# Designing a minibinder for OpuCC

The target is the glycine betaine/carnitine/choline-binding protein OpuCC from Actinomycetes.

Target sequence: MKRWGILVAGLALLASACGNPLSGGGEGGSTGDIIIGASDVGESSLLAQIYAGALRNVGAHNVTVRPPVGSREVVVKALQDKSLSVVPDYSGNLLRYFDKNTAATTSEDVYAQLKQKTPGGFEVLDQSPAQDKDLLVVGKELAATGVKTFSDLGPRCEDLVMGGPGQWSSRWKDRIKQLYGCEFKEIRTTDTGGPVTVAALKSGDVQVADLFSTSATIASNGFVPLEDDKHMFPAQNIVPLVSRGTLNDAETAALNRVSAALTTEQLTELNVQYTDEKRNAKDIAGEFLRRNGLAAS

Starting binder sequence: SDDEDFRRLVRLLEELLRELEEVDPEKARDFRSYYFRHGVYDREEFYAFARRLVRYFSRSPRARYGIKDYILREMRRLLR

This is the structural model for those sequences.
Amino acid sequence: MKRWGILVAGLALLASACGNPLSGGGEGGSTGDIIIGASDVGESSLLAQIYAGALRNVGAHNVTVRPPVGSREVVVKALQDKSLSVVPDYSGNLLRYFDKNTAATTSEDVYAQLKQKTPGGFEVLDQSPAQDKDLLVVGKELAATGVKTFSDLGPRCEDLVMGGPGQWSSRWKDRIKQLYGCEFKEIRTTDTGGPVTVAALKSGDVQVADLFSTSATIASNGFVPLEDDKHMFPAQNIVPLVSRGTLNDAETAALNRVSAALTTEQLTELNVQYTDEKRNAKDIAGEFLRRNGLAAS
Amino acid sequence: SDDEDFRRLVRLLEELLRELEEVDPEKARDFRSYYFRHGVYDREEFYAFARRLVRYFSRSPRARYGIKDYILREMRRLLR
């Protein structure tokens, strides 16, 4: 209950009159102040605290983390008008925001096109090997029959029920058929990588589930993620999106070192600490930075 | 303007999700995951998501407990 009061107060700052001076001209973030945004109260807020700690550790002036706003369009506009300096984002989703018709799916292609398509007022820094992307996941029994990849899954799909978010069918049904010859017996709506989907896979109500790469529930339930061998799901590497001109070279290098150090396995662990263990995000971020040699000496 | 209406709809949606977190945190997390992670890529997809949210509360009267009436009323007006 106390944490909701903090979130409410933080979100109210976006609607308050105090926001007006930050939106006036080029005053915000352009001369040493660094204002870090987040798109949600979960993983994005945690990543924002890691960025803030890394920037402070190289001597950045007046680093603040703003309450999350939730909309990529609002976040991108805030970066454009310099009321935000930096936001953690996901490479595939960000690329599609700037280029709706992109066909890029691999980490390399997505990042190369993202660098090309990012408008001139922004800069995308180095991508992390850490990804938060969709996976198809099966139980041990199906995996034991030799199913390791989406290509292995394809011929089996007509006998299998898939569980996922409500828009999975409209987004992926035709694509998975085209790439893998996969037509599921049923595509059942469960939830968005949450406990309903996990329970359905665990009970055998579904044999295939869409879960996220940063979900600790995959390993803890002994589930087996399948390799997306033809890259149907686009890569979603963590990238810093920066308002151009708001970071100096040392600050840019600090964020690039965060990207290089962060792995999907570490991000999974950090999310467990933040979401399940309810640890303070600033403390988690500080420990991550220290463990990875990114703290100030 | 259309941009002003969009920004107002975004603020109302965020307030709605914040209030939903108090009454049904699992459903709030599901909606936030859909919105932030599975790619609400453009304004058209954002409006589709906002309509799904409004429809959820229309069909779930108990879910409206603790949700301020003006939020849903104004969202319906903006989604028209």

All structures and binding outcomes described here are computer predictions, not measurements.

## Helix 2 and its flanking contacts

The first candidate, R18V+Y35T+D42W, ranks lower than the starting design. Originally, the binder's Y35 in helix 2 rests against target G70 and S71, its loop residue D42 forms a salt bridge with target K100, and its R18 in helix 1 has no steady partner. The mutant cannot be placed reliably, so losing the ring or the charge pair is only a possible cause.

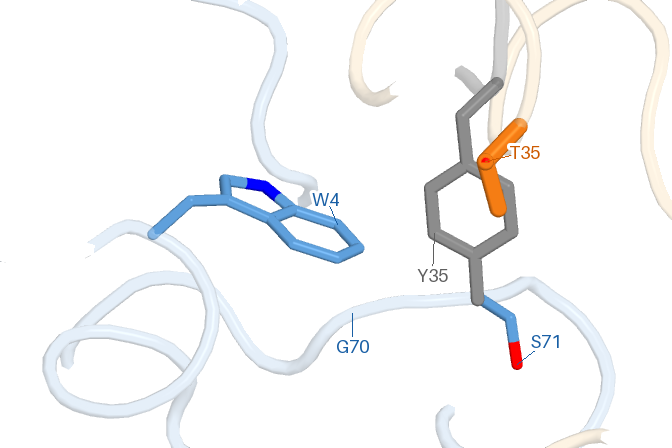
Y35T near target G70 and S71, with the old side chain gray, the new one orange and target residues blue. Throughout, dashed lines are the polar contacts of just the one model drawn; the discussion ignores those that don't recur across predictions.

With E14D, computed binding goes up. In helix 1, glutamate lies against target V69, whereas the shorter aspartate only grazes target V69, G70 and S71. Elsewhere, binder R37 gains a hydrogen bond to target T214, and binder H38 settles against target R171. Shortening the acid may let helix 2 seat better. E14D is carried forward.

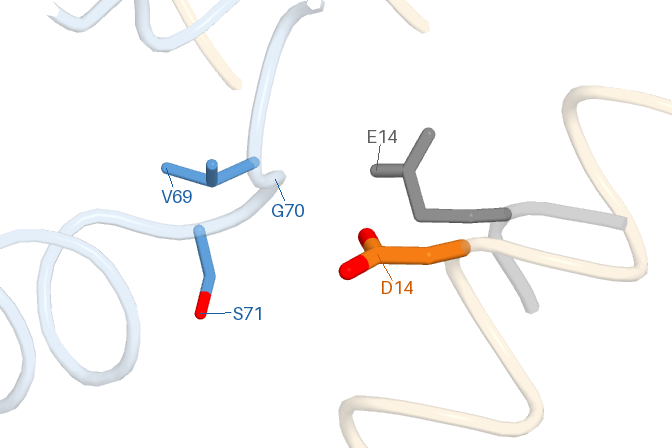
E14D beside target V69, G70 and S71.

Y34L+Y35D+R37K is a far poorer predicted binder than the best design so far. All three positions lie in helix 2. Binder Y34 contacts target P165 and T192 and hydrogen-bonds to target Q167, while binder Y35 touches target S71 and binder R37 pairs with target D132. Removing both rings may strip away important surface, but no dependable pose emerges to confirm this.

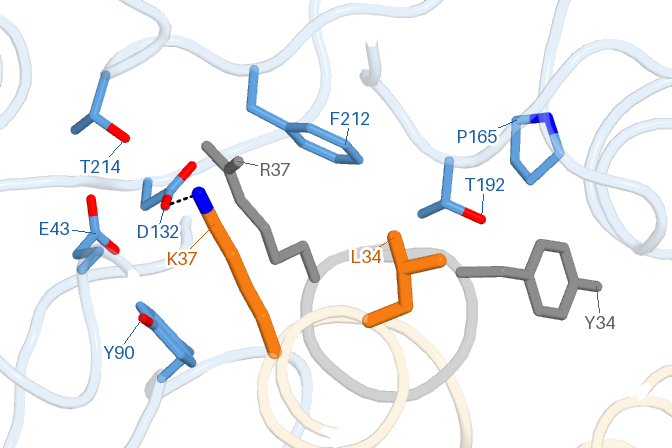
R37K and Y34L, with target residues including D132, P165, T192 and F212.

On its own, Y34N is predicted to destabilize the complex. Asparagine keeps the hydrogen bond to target Q167 and adds one to target T192, but gives up the ring's packing against target P165 and Q167. This patch appears to value a broad aromatic face over extra hydrogen bonding.

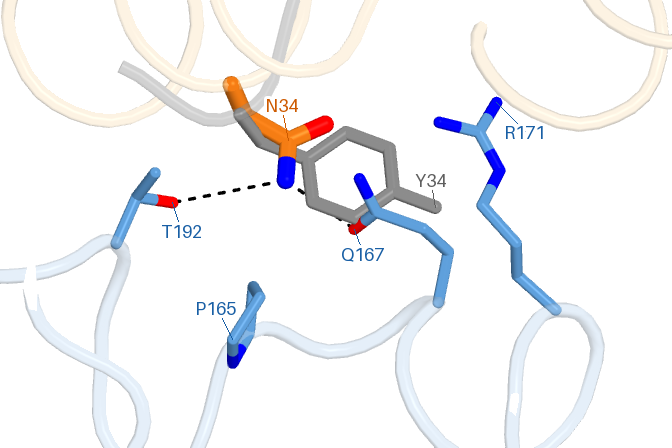
Y34N among target P165, Q167, R171 and T192.

Computed binding drops sharply with Y34R+V40R+E45D. Before the change, the binder's loop residue V40 brushes target R72 and R171, and its E45 in helix 3 forms a salt bridge with target R171. Besides the lost ring, a new arginine could repel those of the target, and the shorter acid could miss its partner. The mutant's placement is too uncertain to tell.

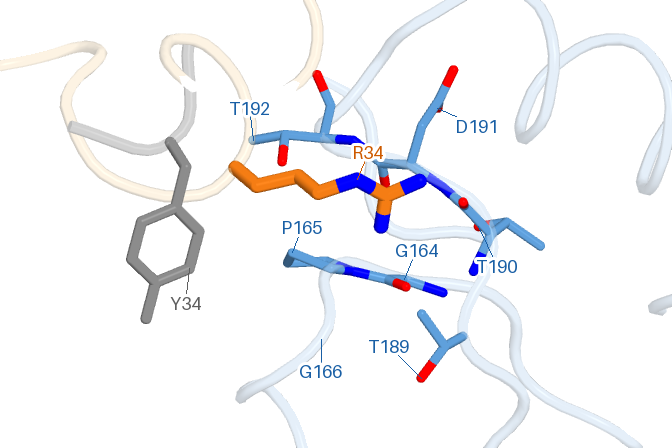
Y34R laid onto the earlier design's pose, near target P165, G166, D191 and T192.

R29L+F36I+E45Q ranks far lower. Binder R29 in helix 2 only skims target G194 and P195, but binder F36 lies against target S39, D40 and G70. Branched isoleucine cannot reproduce a flat ring, and glutamine removes the charge facing target R171. Either could matter, though the candidate yields no trustworthy pose.

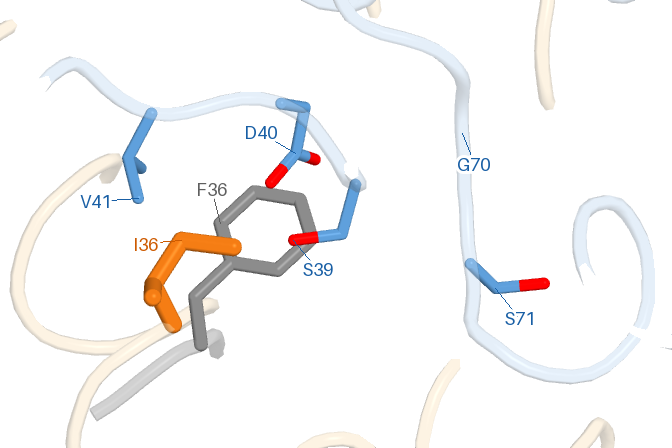
F36I beside target S39, D40, V41, G70 and S71.

R37K+R76E is predicted to stabilize the complex. Lysine preserves arginine's salt bridge to target D132 and its contact with target F212. It loses the hydrogen bond to target T214 but meets target V41 and Y90, while its backbone bonds to target N93. A slender cation may suit this aromatic-lined, acidic site. Binder position 76 in helix 5 has no steady contact in either form, yet its contribution cannot be separated. Both mutations are kept.

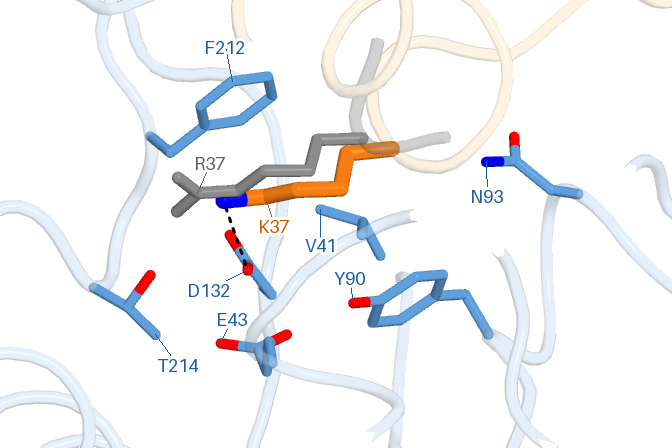
R37K among target V41, Y90, N93, D132, F212 and T214.

## Around the loop between helices 2 and 3

S33N+Y41F+R80E lowers computed binding. Binder position 33 still touches target T192, and the terminal position 80 remains without a steady partner. In the loop, phenylalanine keeps tyrosine's contacts with target R96 and R171 and adds target N93, but the hydrogen bond to target R171 disappears. Binder F49 and R52 also lose their bonds to target Q167. No single mutation can be blamed from this candidate alone.

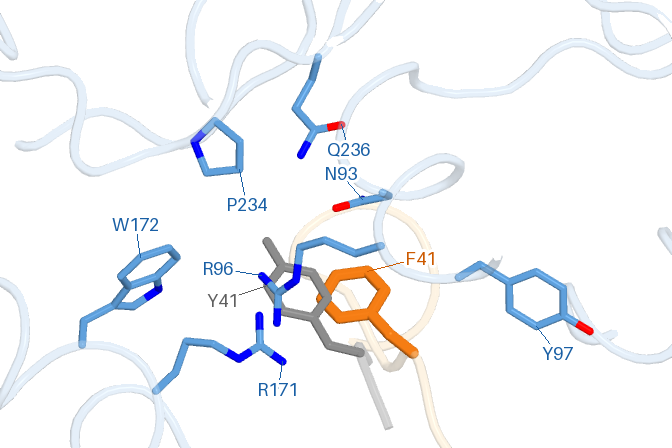
Y41F with nearby target residues including N93, R96 and R171.

E45G makes a much poorer predicted binder. Glutamate supplies a salt bridge to target R171 and a backbone hydrogen bond to target Q167, whereas glycine holds no lasting contact. The lost charge pair is a likely cause, and glycine's flexibility may also loosen helix 3, where binder F49 lets go of target Q167.

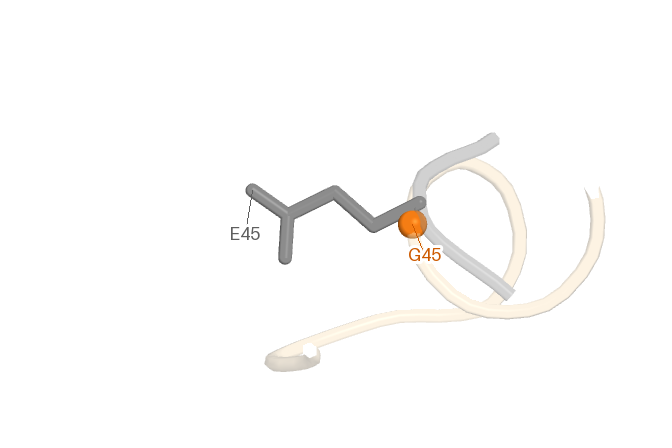
E45G, with the old binder laid onto the new pose and no target residue close enough to draw.

F6Y+F36L+H38M is predicted to destabilize the complex greatly. Binder Y6 in helix 1 adds a hydrogen bond to target E73. In helix 2, however, leucine reaches target Y90 while losing the ring's contacts with target S39, V41, G70 and S71, and methionine drops histidine's hydrogen bond to target D134. These losses plausibly outweigh the gains.

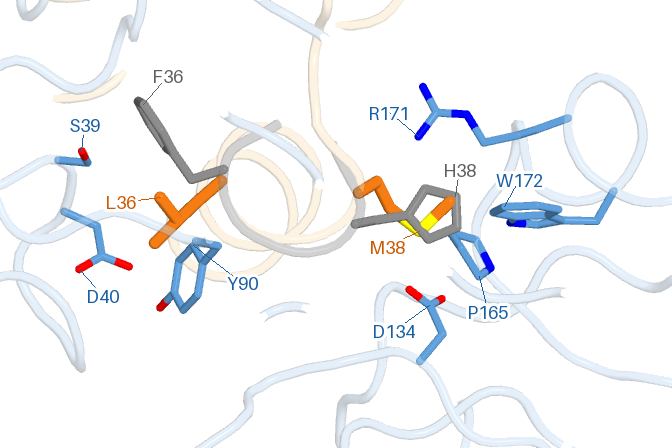
H38M and F36L, with target residues including S39, D40, Y90, D134 and R171.

## Helix 1, helix 3 and the interface tyrosines

R7M+L53V+R80E ranks higher than the best design so far. In helix 1, binder R7 has no steady partner, but methionine lies against target E73, probably along the nonpolar stem of that side chain. Binder positions 53, in helix 3, and 80 make no lasting target contact before or after. The new packing is an appealing explanation, though it is not isolated. All three mutations are carried forward.

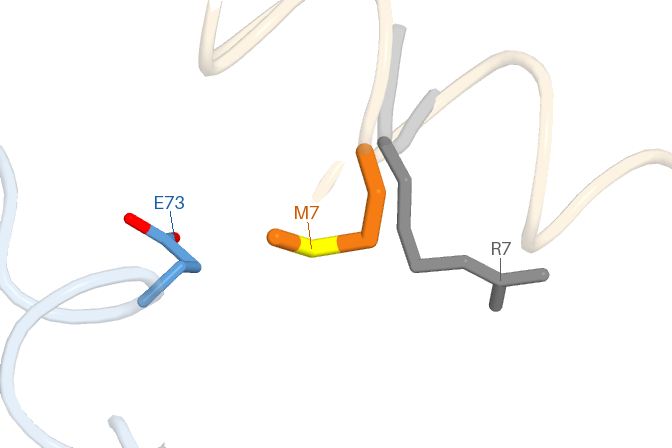
R7M beside target E73.

When Y41F is made alone, computed binding goes down. Both rings contact target R96 and R171, and phenylalanine adds target N93. The tyrosine shows no steady hydrogen bond to the target in this design, so its direct contacts do not explain the preference. Binder D30 does approach the like-charged target D191, a possible indirect cost.

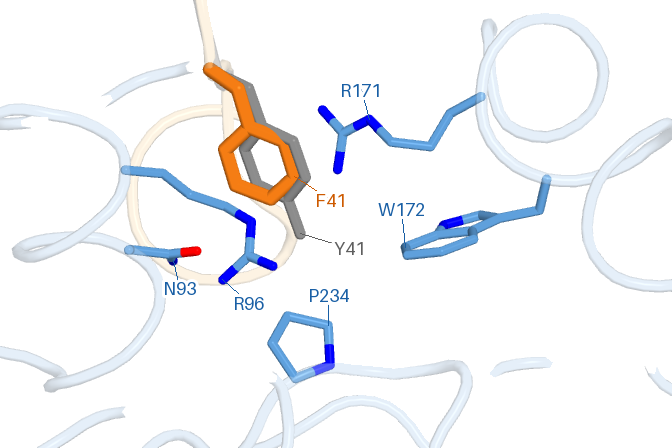
Y41F among target N93, R96, R171, W172 and P234.

Y34N+Y41F+L78I is a poorer predicted binder. Asparagine again trades packing against target P165 and Q167 for a hydrogen bond to target T192, and phenylalanine again reaches target N93. Binder position 78 in helix 5 has no steady partner. The result agrees with each tyrosine replacement tried singly.

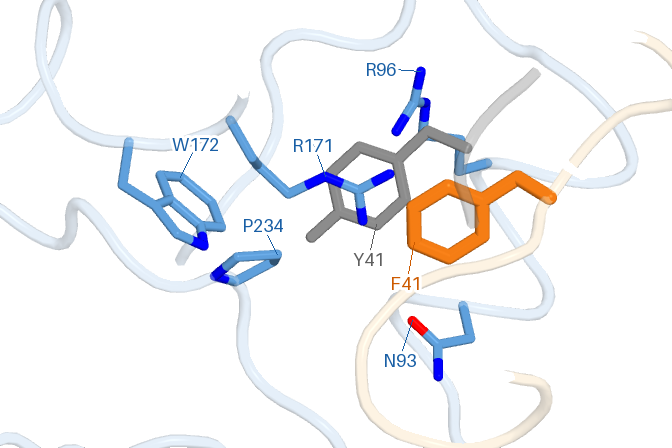
Y41F with target neighbors including N93, R96 and R171.

With L9A+Y34N, computed binding falls steeply. Asparagine makes the same exchange as before, and binder M7 loses touch with target E73. Binder L9 has no steady target contact, but trimming it may weaken the internal support of helix 1, which could explain a larger drop than in the other Y34N candidates.

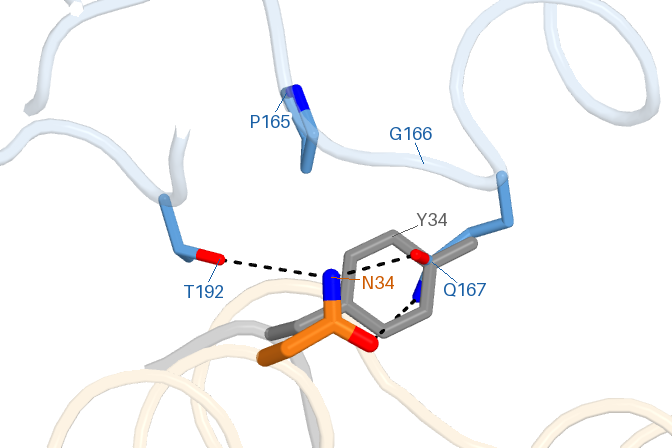
Y34N beside target P165, G166, Q167 and T192.

Y35D alone ranks far lower. Aspartate still touches target S71, but tyrosine's hydrogen bond to target E73 gives way to one with the backbone of target R72. Binder M7 also parts from target E73. A short, negative side chain probably fits badly beside that acidic residue.

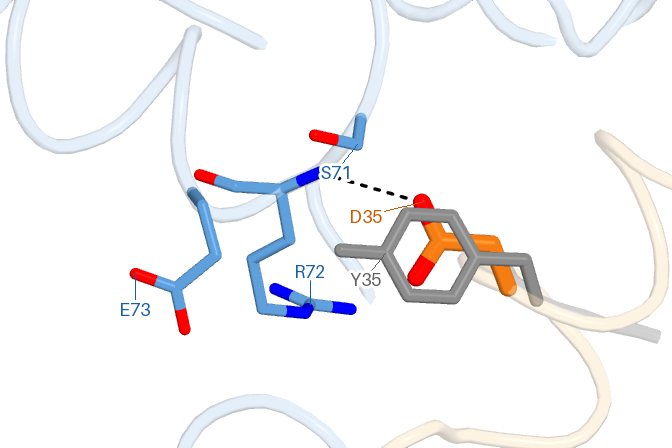
Y35D next to target S71, R72 and E73.

D14I+A48K+F49Q is predicted to destabilize the complex severely. In the best design so far, binder D14 hydrogen-bonds to both the backbone and side chain of target S71, which an isoleucine side chain cannot do. In helix 3, binder A48 grazes target Q167, and the backbone of binder F49 bonds to it. Without a reliable pose for the mutant, the cause remains open.

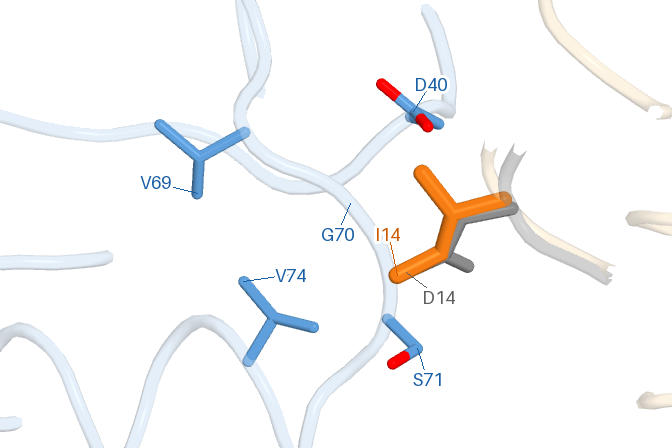
D14I laid onto the earlier design's pose, near target D40, V69, G70, S71 and V74.

## The interface as a whole

The best design overall carries R7M+E14D+R37K+L53V+R76E+R80E. It ranks far higher than the starting design, and its interface is confidently predicted.

Final binder sequence: SDDEDFMRLVRLLDELLRELEEVDPEKARDFRSYYFKHGVYDREEFYAFARRVVRYFSRSPRARYGIKDYILREMERLLE

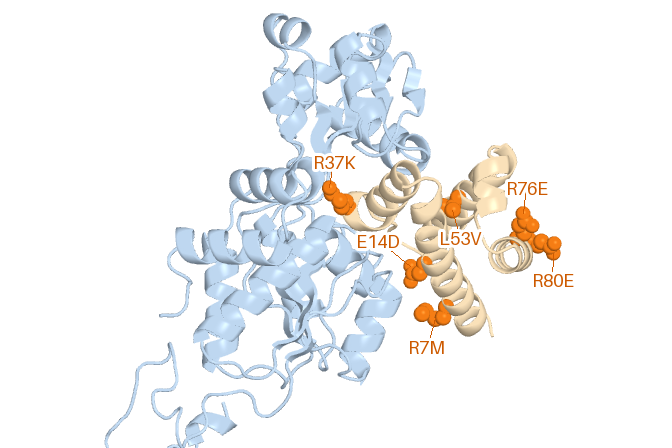
The final complex, with the target pale blue, the binder pale orange and side chains that differ from the start as orange spheres.

The predictions favor an aromatic helix 2, with binder Y34 against target P165, Q167 and T192, and binder Y35 reaching target S71 and E73. On evidence from combined mutations only, they also favor a flat ring at binder position 36, histidine at 38 for target D134, and lysine at 37 for target Y90, D132 and F212.

Around that helix, the preferred binder has a short acid at 14 beside target S71, tyrosine at 41 against target R96 and R171, and glutamate at 45 paired with target R171. Methionine at binder position 7 may help by covering target E73.

The predictions argue against replacing binder Y34 or Y35 with small polar residues, removing the hydroxyl of binder Y41, or giving up the glutamate at binder position 45. At positions 34 and 35, a new hydrogen bond does not appear to make up for a lost tyrosine.